Mutating a nanobody against L-fuculose phosphate aldolase

The target is L-fuculose phosphate aldolase from the Terrabacteria group.

Target sequence: MDIKEISRLKEEMCEIGYRIQNNGFVAANDGNITVKIDEGQYLVTPTGASKGYMKPGMISIVNEEGEILDGLFKPSSEFKVHLCVYKHRPDARSVIHTHPPIATAYAVAGIPLDKYFLPEGICGIGSVPIVPYAIPGSQELADSMIPYLKDHNALLLENHGAVTVGNSLSEAYFKTETLEYSAKIMLLTSLIGRSHELPKEEIDKLLTRIREENPKLVHPGYRKYNSI

Starting nanobody, numbered sequentially rather than by an antibody scheme: QVQLVESGGGLVQAGGSLRLSCAASGSISSFNFIGWYRQAPGKQRELVAAITGGGETGYADSVKGRFTLSRDNAKNTVYLQMNSLKPEDTAVYYCNVNGRDDYWGQGTQVTVSS

Predicted complex (target, then binder):
């Protein structure tokens, strides 16, 4: 990948970091973003800094061991989570780890986001499982995600937060927005005291249309029902 | 608005030491990133030392082990201690403080004679 594209990606990472902070998807210095730029080479956000006020110079290039190839700052220990995704999802080009409050509340409650209320949620992220708890930054946490990575582009991490996967930085970020928005609707319907999923027939029609528009779709981000 | 004033530059012989100071007109305790850049004649400006709001420090390979960045939030001042100076360290050194807004000092000249 050439220097101009790397520079553009660093700027986009800063913009997305701002949107993450501004939308309240992280507290303090939490969260991390990576972008795969070449085989075994990743752009990483700094640890110990707000993702909402990054500059491109704060973003390092690291190898798969987390060693700095360019830049001043090492990745956080949560980089293991990102590496696990790239290893098991060859289609992944970006991974985002955040603590969206409502989605994280469902991760704390042990309630997965698997109710199909909204076409945009179904199409964008599908069902969202909860990965079993392990110490943040541990290899155990990264390994616990493996059974879910084939069929999901959004994961809740039990008592911790969320991970989203995209074939681009913007796609991974939009899945984060959709995840938190879907969690918010689920919470609001529980407060109203009534909810109604789309019928399976309508979900099947919706997914058929999407596959017709994207015939090479390999990872639909959907599991609650058998795929078409 | 925050104004930054660097001081402590000057002429020093190789192997010597200098301590740069950057005094801020406002609080630096809430900024996200504080860095020292340098620019030698005919070269691009480079980041040589930085500290994040959370206290993580980073140094360019060319200065690692010789330069130490610190800050005193009560005095709204950031420091760069430069030891074992080399002629290659000759440059104008700039203090940068950023968060929501980005602030730069006017620079201070460091000249290391052989």

Every structure and outcome here comes from a computer prediction, with nothing measured in a lab.

1. Does mutating arginine 100 to proline in the binder's CDR3 damage the interface? Result: No, it is predicted to benefit binding. Both side chains rest against target Tyr53, so the contacts alone do not explain the gain. Proline may stiffen the loop while offering the aromatic ring a compact, nonpolar surface. This design becomes the reference, the best so far, on which the next step builds.

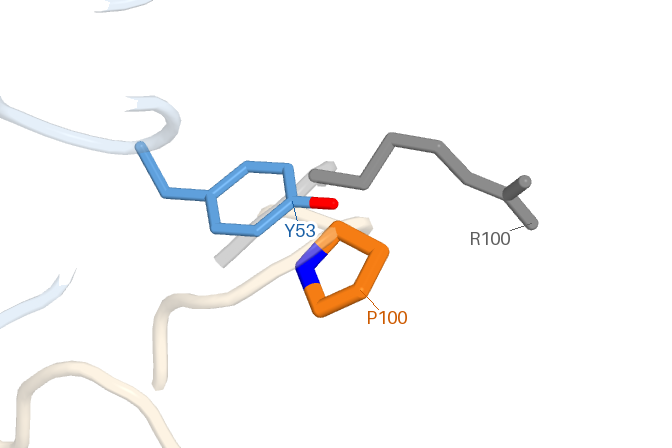
Arginine 100 to proline beside target Tyr53, with the old side chain in gray, the new one in orange and the target in blue. These views use one predicted model apiece and draw its polar contacts as dashes; the text follows the consensus of the predictions, so the two can differ.

2. With asparagine 98 to arginine in CDR3, is binding tightened or loosened? Result: Loosened, the prediction suggests. The asparagine lies against target Lys55. Arginine also reaches target Tyr53 and hydrogen bonds to its backbone, but it brings a positive charge close to Lys55, and that repulsion may outweigh the new bond. The reference keeps Asn98.

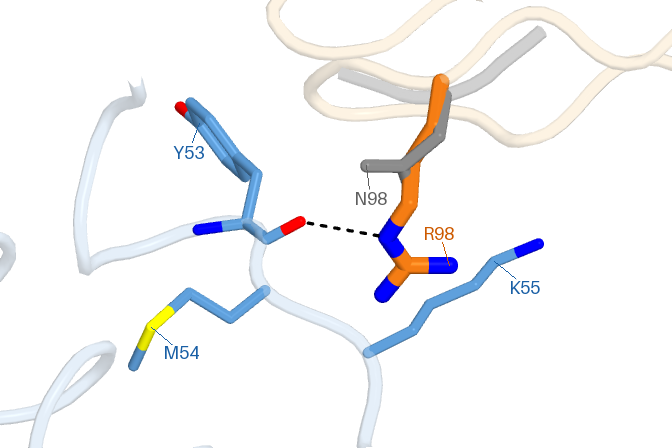
Asparagine 98 to arginine, with target Tyr53, Met54 and Lys55.

3. Say we engineer asparagine 32 to tyrosine in CDR1 and threonine 52 to tryptophan in CDR2. Gain, loss, or no real change in binding? Result: A large predicted loss. In the reference, binder Asn32 hydrogen bonds to the backbone of target Ser50 and Tyr53, and binder Thr52 to that of target Gly48. The mutant cannot be placed reliably on the target. Bulky rings probably fit poorly so near the target backbone, though neither mutation can be blamed alone. Both are dropped.

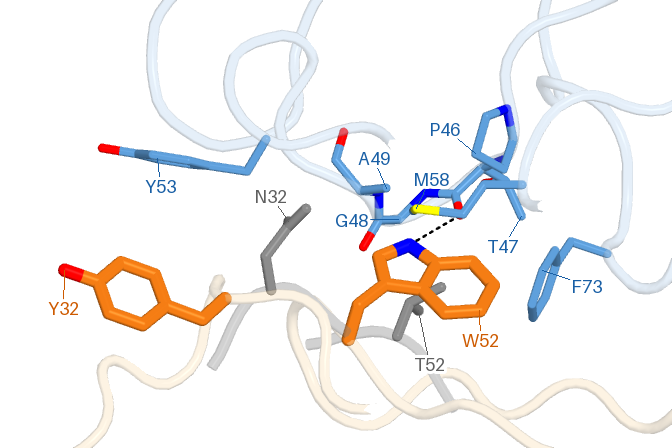
Asparagine 32 to tyrosine and threonine 52 to tryptophan, with target residues including Gly48, Ala49, Tyr53 and Phe73.

4. What are phenylalanine 33 to valine in CDR1 and glycine 58 to tyrosine in CDR2 likely to do to binding? Result: They are expected to diminish it greatly. Binder Phe33 sits against target Met58 and Phe73, while binder Gly58 only grazes target Leu72 and Phe73. No dependable arrangement emerges for the mutant. Valine may be too short for this hydrophobic patch, or tyrosine may crowd it. The reference stands.

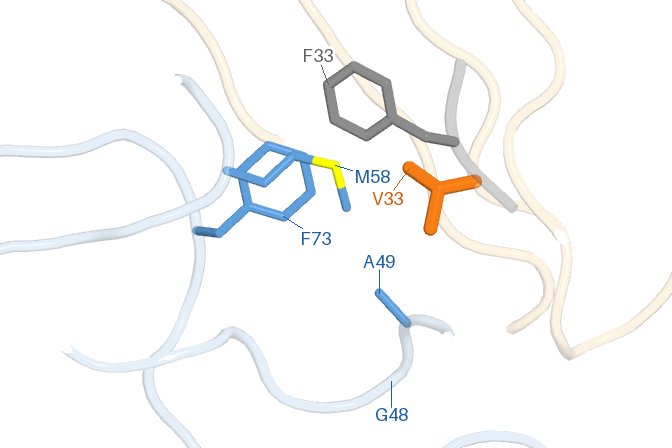
Phenylalanine 33 to valine, with target Gly48, Ala49, Met58 and Phe73.

5. Would asparagine 98 to phenylalanine and proline 100 to arginine, both in CDR3, harm the interface? Result: Yes, predicted binding suffers. Binder residue 98 trades target Lys55 for Met58, while residue 100 stays on target Tyr53. Binder Phe31 now meets that tyrosine too, but binder Asn32 loses touch with target Ala49 and Ser50, including its hydrogen bond to the latter. That disturbance may add to the cost of undoing step 1. Neither mutation is kept.

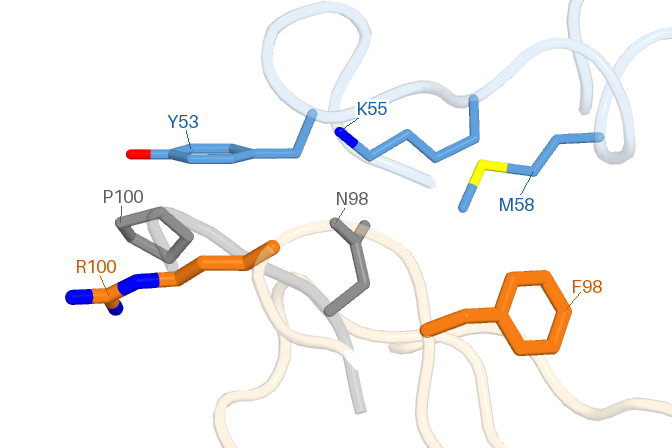
Asparagine 98 to phenylalanine and proline 100 to arginine, with target Tyr53, Lys55 and Met58.

6. With glycine 53 to isoleucine and threonine 57 to isoleucine in CDR2, does binding tighten or loosen? Result: It tightens, as modelled. Binder Gly53 only brushes target Gly48, and isoleucine extends that light touch to target Asn29 and Ala49. Binder residue 57 skims target Phe73 before and after. Such faint contacts do not explain the gain or show which mutation supplies it. Both enter the reference.

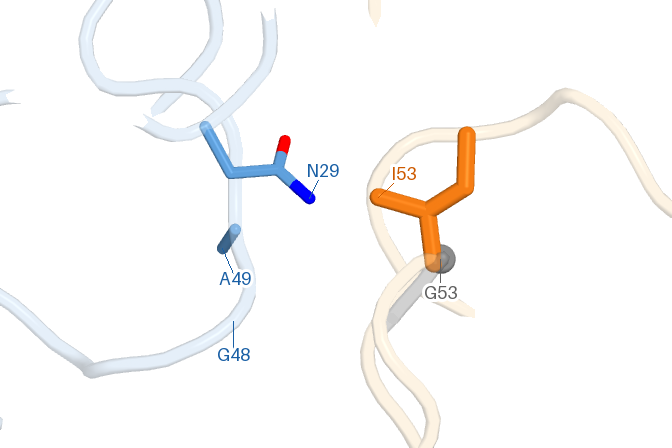
Glycine 53 to isoleucine, with target Asn29, Gly48 and Ala49.

7. Suppose the binder takes threonine 52 to isoleucine and, in CDR3, glycine 99 to alanine. Gain, loss, or no real change? Result: A large computed loss. Isoleucine has no hydroxyl to bond with the backbone of target Gly48, and it leaves target Ala49 for Met58 while staying on Phe73. Binder residue 99 loses its faint touch on target Tyr53. Binder Phe33 and Leu47 pick up target Lys55 and Gly57, respectively, but binder Asn32 loses its backbone hydrogen bonds, which suggests a shift of the whole interface. The pair is discarded.

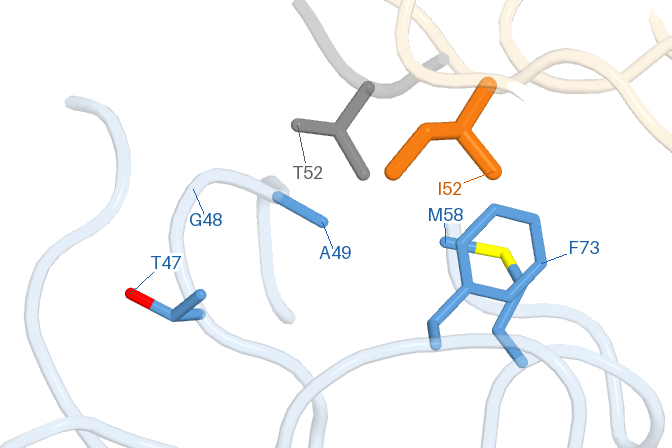
Threonine 52 to isoleucine, with target Thr47, Gly48, Ala49, Met58 and Phe73.

8. What is asparagine 96 to leucine in CDR3 likely to do to binding? Result: Next to nothing, by the prediction. The asparagine only just reaches target Lys55, and leucine has no lasting target contact. Elsewhere, gains and losses may cancel: binder Phe33 gains target Lys55 and binder Leu47 gains target Gly57, while binder Asn98 leaves that lysine and binder Asn32 loses its bond to target Tyr53. The reference keeps Asn96.

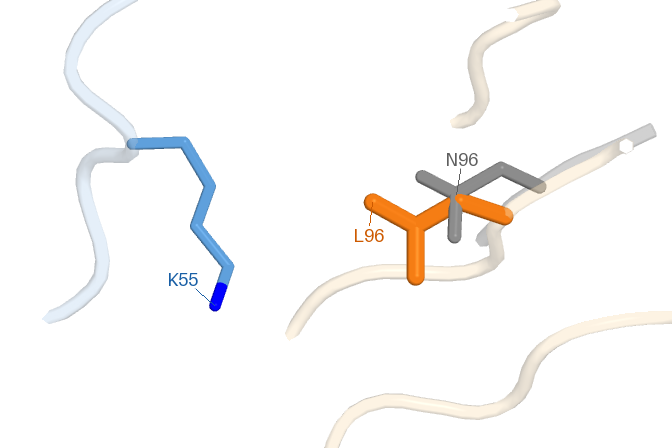
Asparagine 96 to leucine, with target Lys55.

9. Do proline 100 to arginine and aspartate 101 to glycine in CDR3 damage the interface? Result: No, binding is predicted to hold about level. Binder residue 100 still leans on target Tyr53, and residue 101 has no consistent contact in either form. Since proline beats arginine in step 1, glycine may be compensating, though the contacts do not show how. The reference is unchanged.

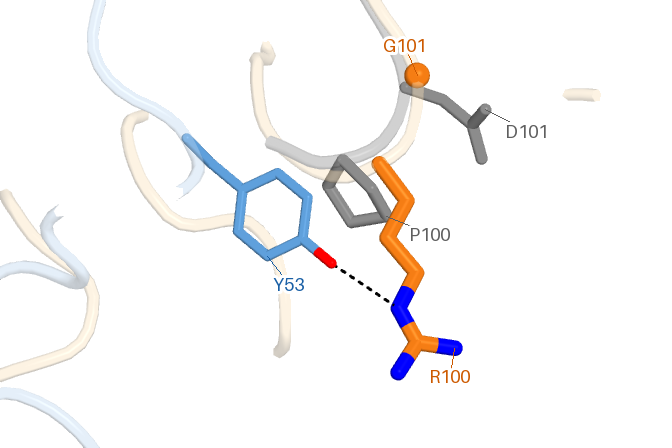
Proline 100 to arginine and aspartate 101 to glycine, with target Tyr53.

10. With proline 100 to tryptophan in the binder, is binding tightened or loosened? Result: Loosened, according to the model. Tryptophan keeps the contact with target Tyr53, and binder Phe33 gains one with target Lys55, so no missing contact accounts for the drop. Proline's effect on loop shape may matter more than a larger surface. Pro100 stays.

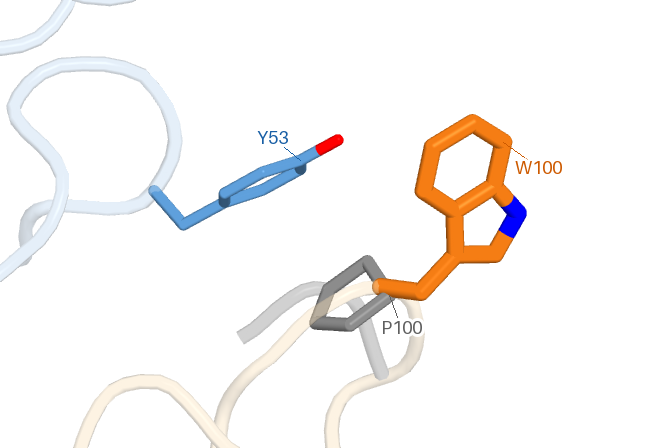
Proline 100 to tryptophan, with target Tyr53.

11. Say we put asparagine 32 to arginine and isoleucine 57 to tryptophan into the binder. Gain, loss, or no real change? Result: A heavy loss in predicted binding. Binder Asn32 nestles against target Ser50 and Tyr53 and bonds to their backbone, whereas binder Ile57 hardly meets target Phe73. The mutant's position on the target is uncertain. Replacing the short, closely engaged asparagine seems the likelier cause, but it is not tested alone. Neither mutation carries forward.

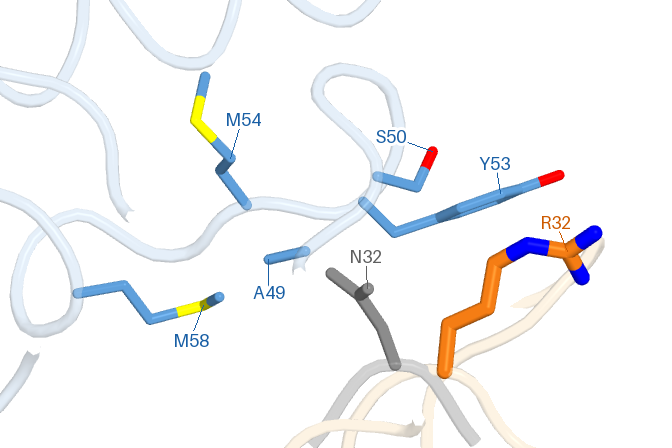
Asparagine 32 to arginine, with target Ala49, Ser50, Tyr53, Met54 and Met58.

12. What are threonine 52 to phenylalanine and glycine 58 to isoleucine in CDR2 likely to do to binding? Result: Diminish it sharply, the model predicts. The mutant finds no convincing fit. Phenylalanine lacks the threonine's hydroxyl for bonding to target Gly48, and isoleucine adds bulk where glycine lies beside target Leu72 and Phe73. Either could be responsible, and the reference stands.

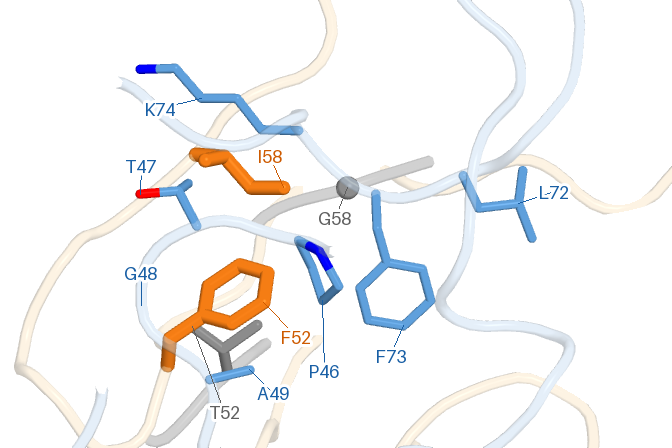
Threonine 52 to phenylalanine and glycine 58 to isoleucine, with target residues including Gly48, Ala49, Leu72 and Phe73.

13. Does threonine 52 to isoleucine, alone in the binder, damage the interface? Result: Yes, predicted binding suffers badly. Isoleucine touches target Gly48 and Phe73 but loses the hydrogen bond to Gly48. Binder Gly54 also loses its bond to that glycine, and binder Asn32 lets go of target Ser50. This mutation is thus enough for a large loss without its partner from step 7, probably because the threonine hydroxyl helps hold neighboring bonds in register. Thr52 stays.

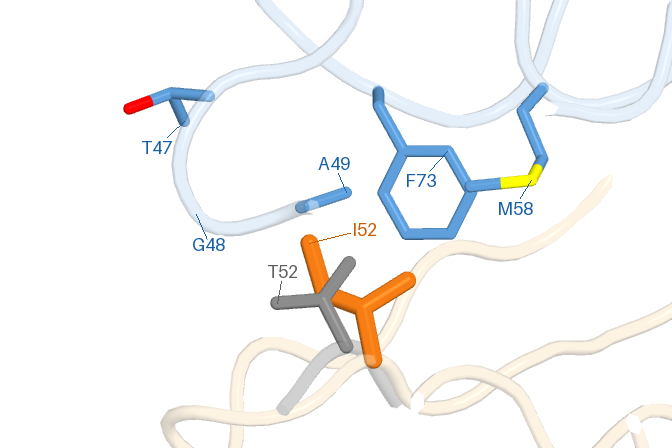
Threonine 52 to isoleucine, shown among target Thr47, Gly48, Ala49, Met58 and Phe73.

14. With glycine 54 to isoleucine in CDR2, is binding tighter or looser? Result: Looser, as computed. A backbone-to-backbone hydrogen bond with target Gly48 gives way to simple packing. Binder Thr52 loses its own bond to that glycine and its contact with target Ala49, and binder Glu56 leaves target Thr47. New contacts from binder Phe33 and Leu47 to target Lys55 and Gly57 do not make up for this. Glycine probably lets the loop approach closely, and the reference retains it.

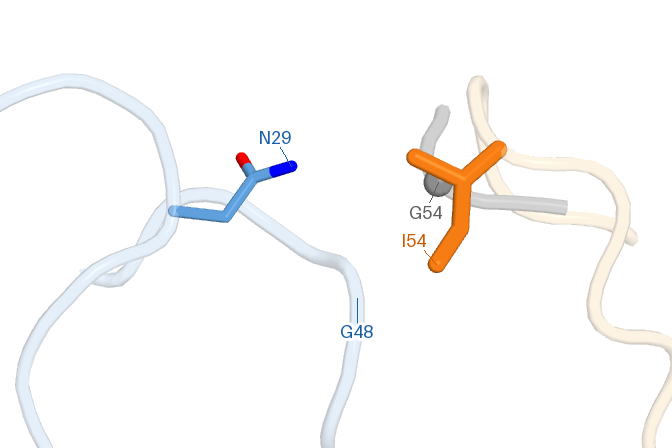
Glycine 54 to isoleucine, with target Asn29 and Gly48.

15. Suppose we introduce phenylalanine 33 to leucine in CDR1 and aspartate 102 to glutamate in CDR3. Gain, loss, or no real change? Result: A predicted gain. In the current reference, binder Phe33 rests on target Met58, while leucine reaches both Met58 and Phe73. Glutamate preserves the aspartate's salt bridge to target Lys55, and binder Leu47 gains target Gly57. Leucine may fit the hydrophobic patch better, or the longer acid may meet the lysine more easily. Both mutations join the reference.

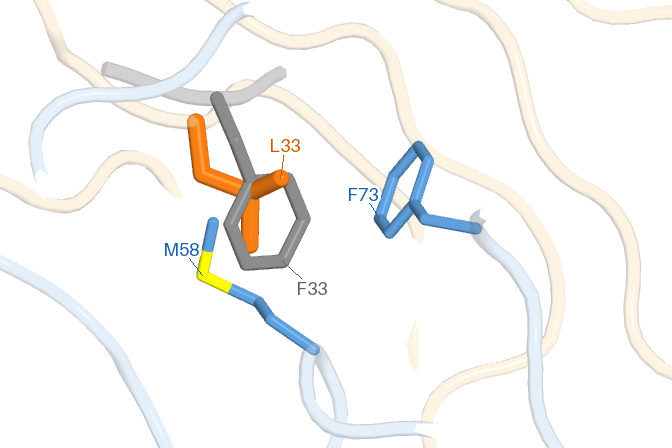
Phenylalanine 33 to leucine, with target Met58 and Phe73.

16. What is leucine 33 to tyrosine in CDR1 likely to do to binding? Result: It is expected to diminish it. Tyrosine keeps target Met58 but exchanges Phe73 for Lys55. Binder Glu56 also loses target Phe73, and binder Asn98 loses a hydrogen bond to the backbone of target Tyr53. The larger ring with its polar tip seems less suited to this patch. Leu33 stays.

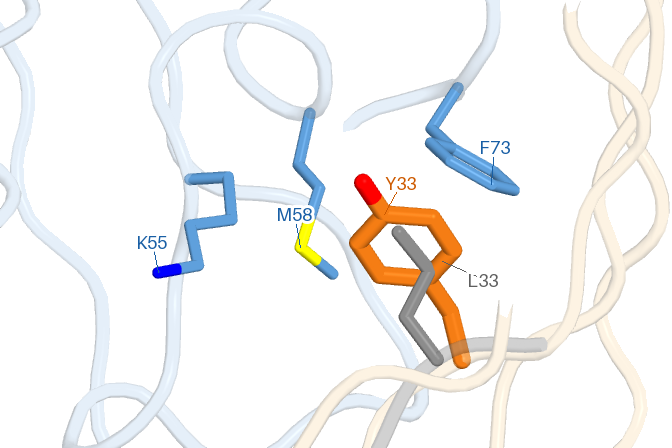
Leucine 33 to tyrosine, with target Lys55, Met58 and Phe73.

17. Would alanine 50 to threonine and glutamate 56 to methionine in CDR2 harm the interface? Result: Yes, modelled binding suffers greatly. Binder Ala50 lightly touches target Leu72 and Phe73, and binder Glu56 lies along target Thr47 and Phe73. The mutant has no trustworthy placement, so crowding by threonine and the loss of glutamate's contacts both remain possible causes. Neither mutation is adopted.

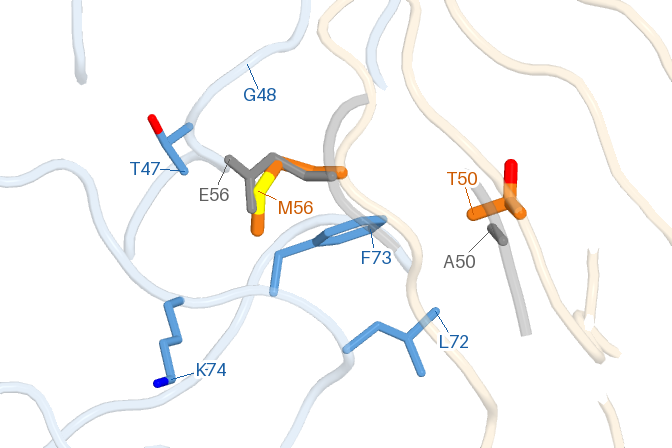
Alanine 50 to threonine and glutamate 56 to methionine, with target Thr47, Gly48, Leu72, Phe73 and Lys74.

The best design overall is the reference from step 15. It carries phenylalanine 33 to leucine, glycine 53 to isoleucine, threonine 57 to isoleucine, arginine 100 to proline and aspartate 102 to glutamate. Its interface is predicted with confidence and rates far better than that of the starting nanobody.

Final sequence: QVQLVESGGGLVQAGGSLRLSCAASGSISSFNLIGWYRQAPGKQRELVAAITIGGEIGYADSVKGRFTLSRDNAKNTVYLQMNSLKPEDTAVYYCNVNGPDEYWGQGTQVTVSS

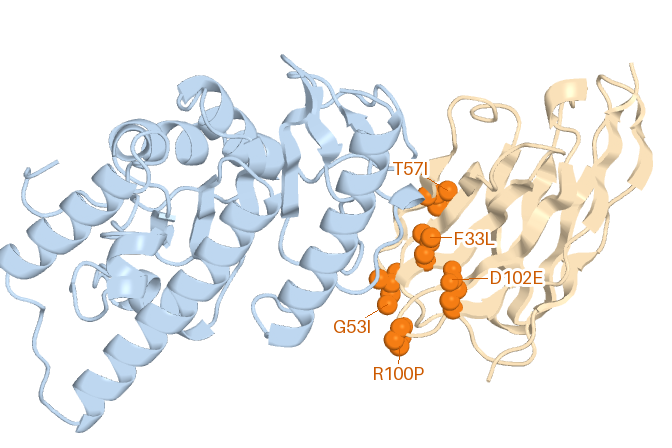
The whole final complex, with the target in pale blue, the binder in pale orange and side chains that differ from the start as orange spheres.

What does this target want from a binder? The predictions favor small residues that hydrogen bond to its exposed loop backbone: binder Asn32 for target Ser50 and Tyr53, and binder Thr52 and Gly54 for target Gly48. Around these they favor moderately sized nonpolar side chains, with binder Leu33 on target Met58 and Phe73, framework Leu47 on target Gly57 and Leu72, and binder Pro100 on target Tyr53. Near target Lys55, the favored binder has a neutral Asn98 and an acid at 102. It also keeps Glu56 against target Thr47 and Phe73, and carries Ile53 and Ile57, which help as a pair for unclear reasons.

The predictions argue against replacing the binder's hydroxyl at 52 with a hydrophobic group, and against bulk at 54, positive charge at 98, tyrosine at 33 and tryptophan at 100. Larger side chains at binder positions 32, 50 and 58 also look risky, as do valine at 33 and methionine at 56, although each is seen only alongside another mutation.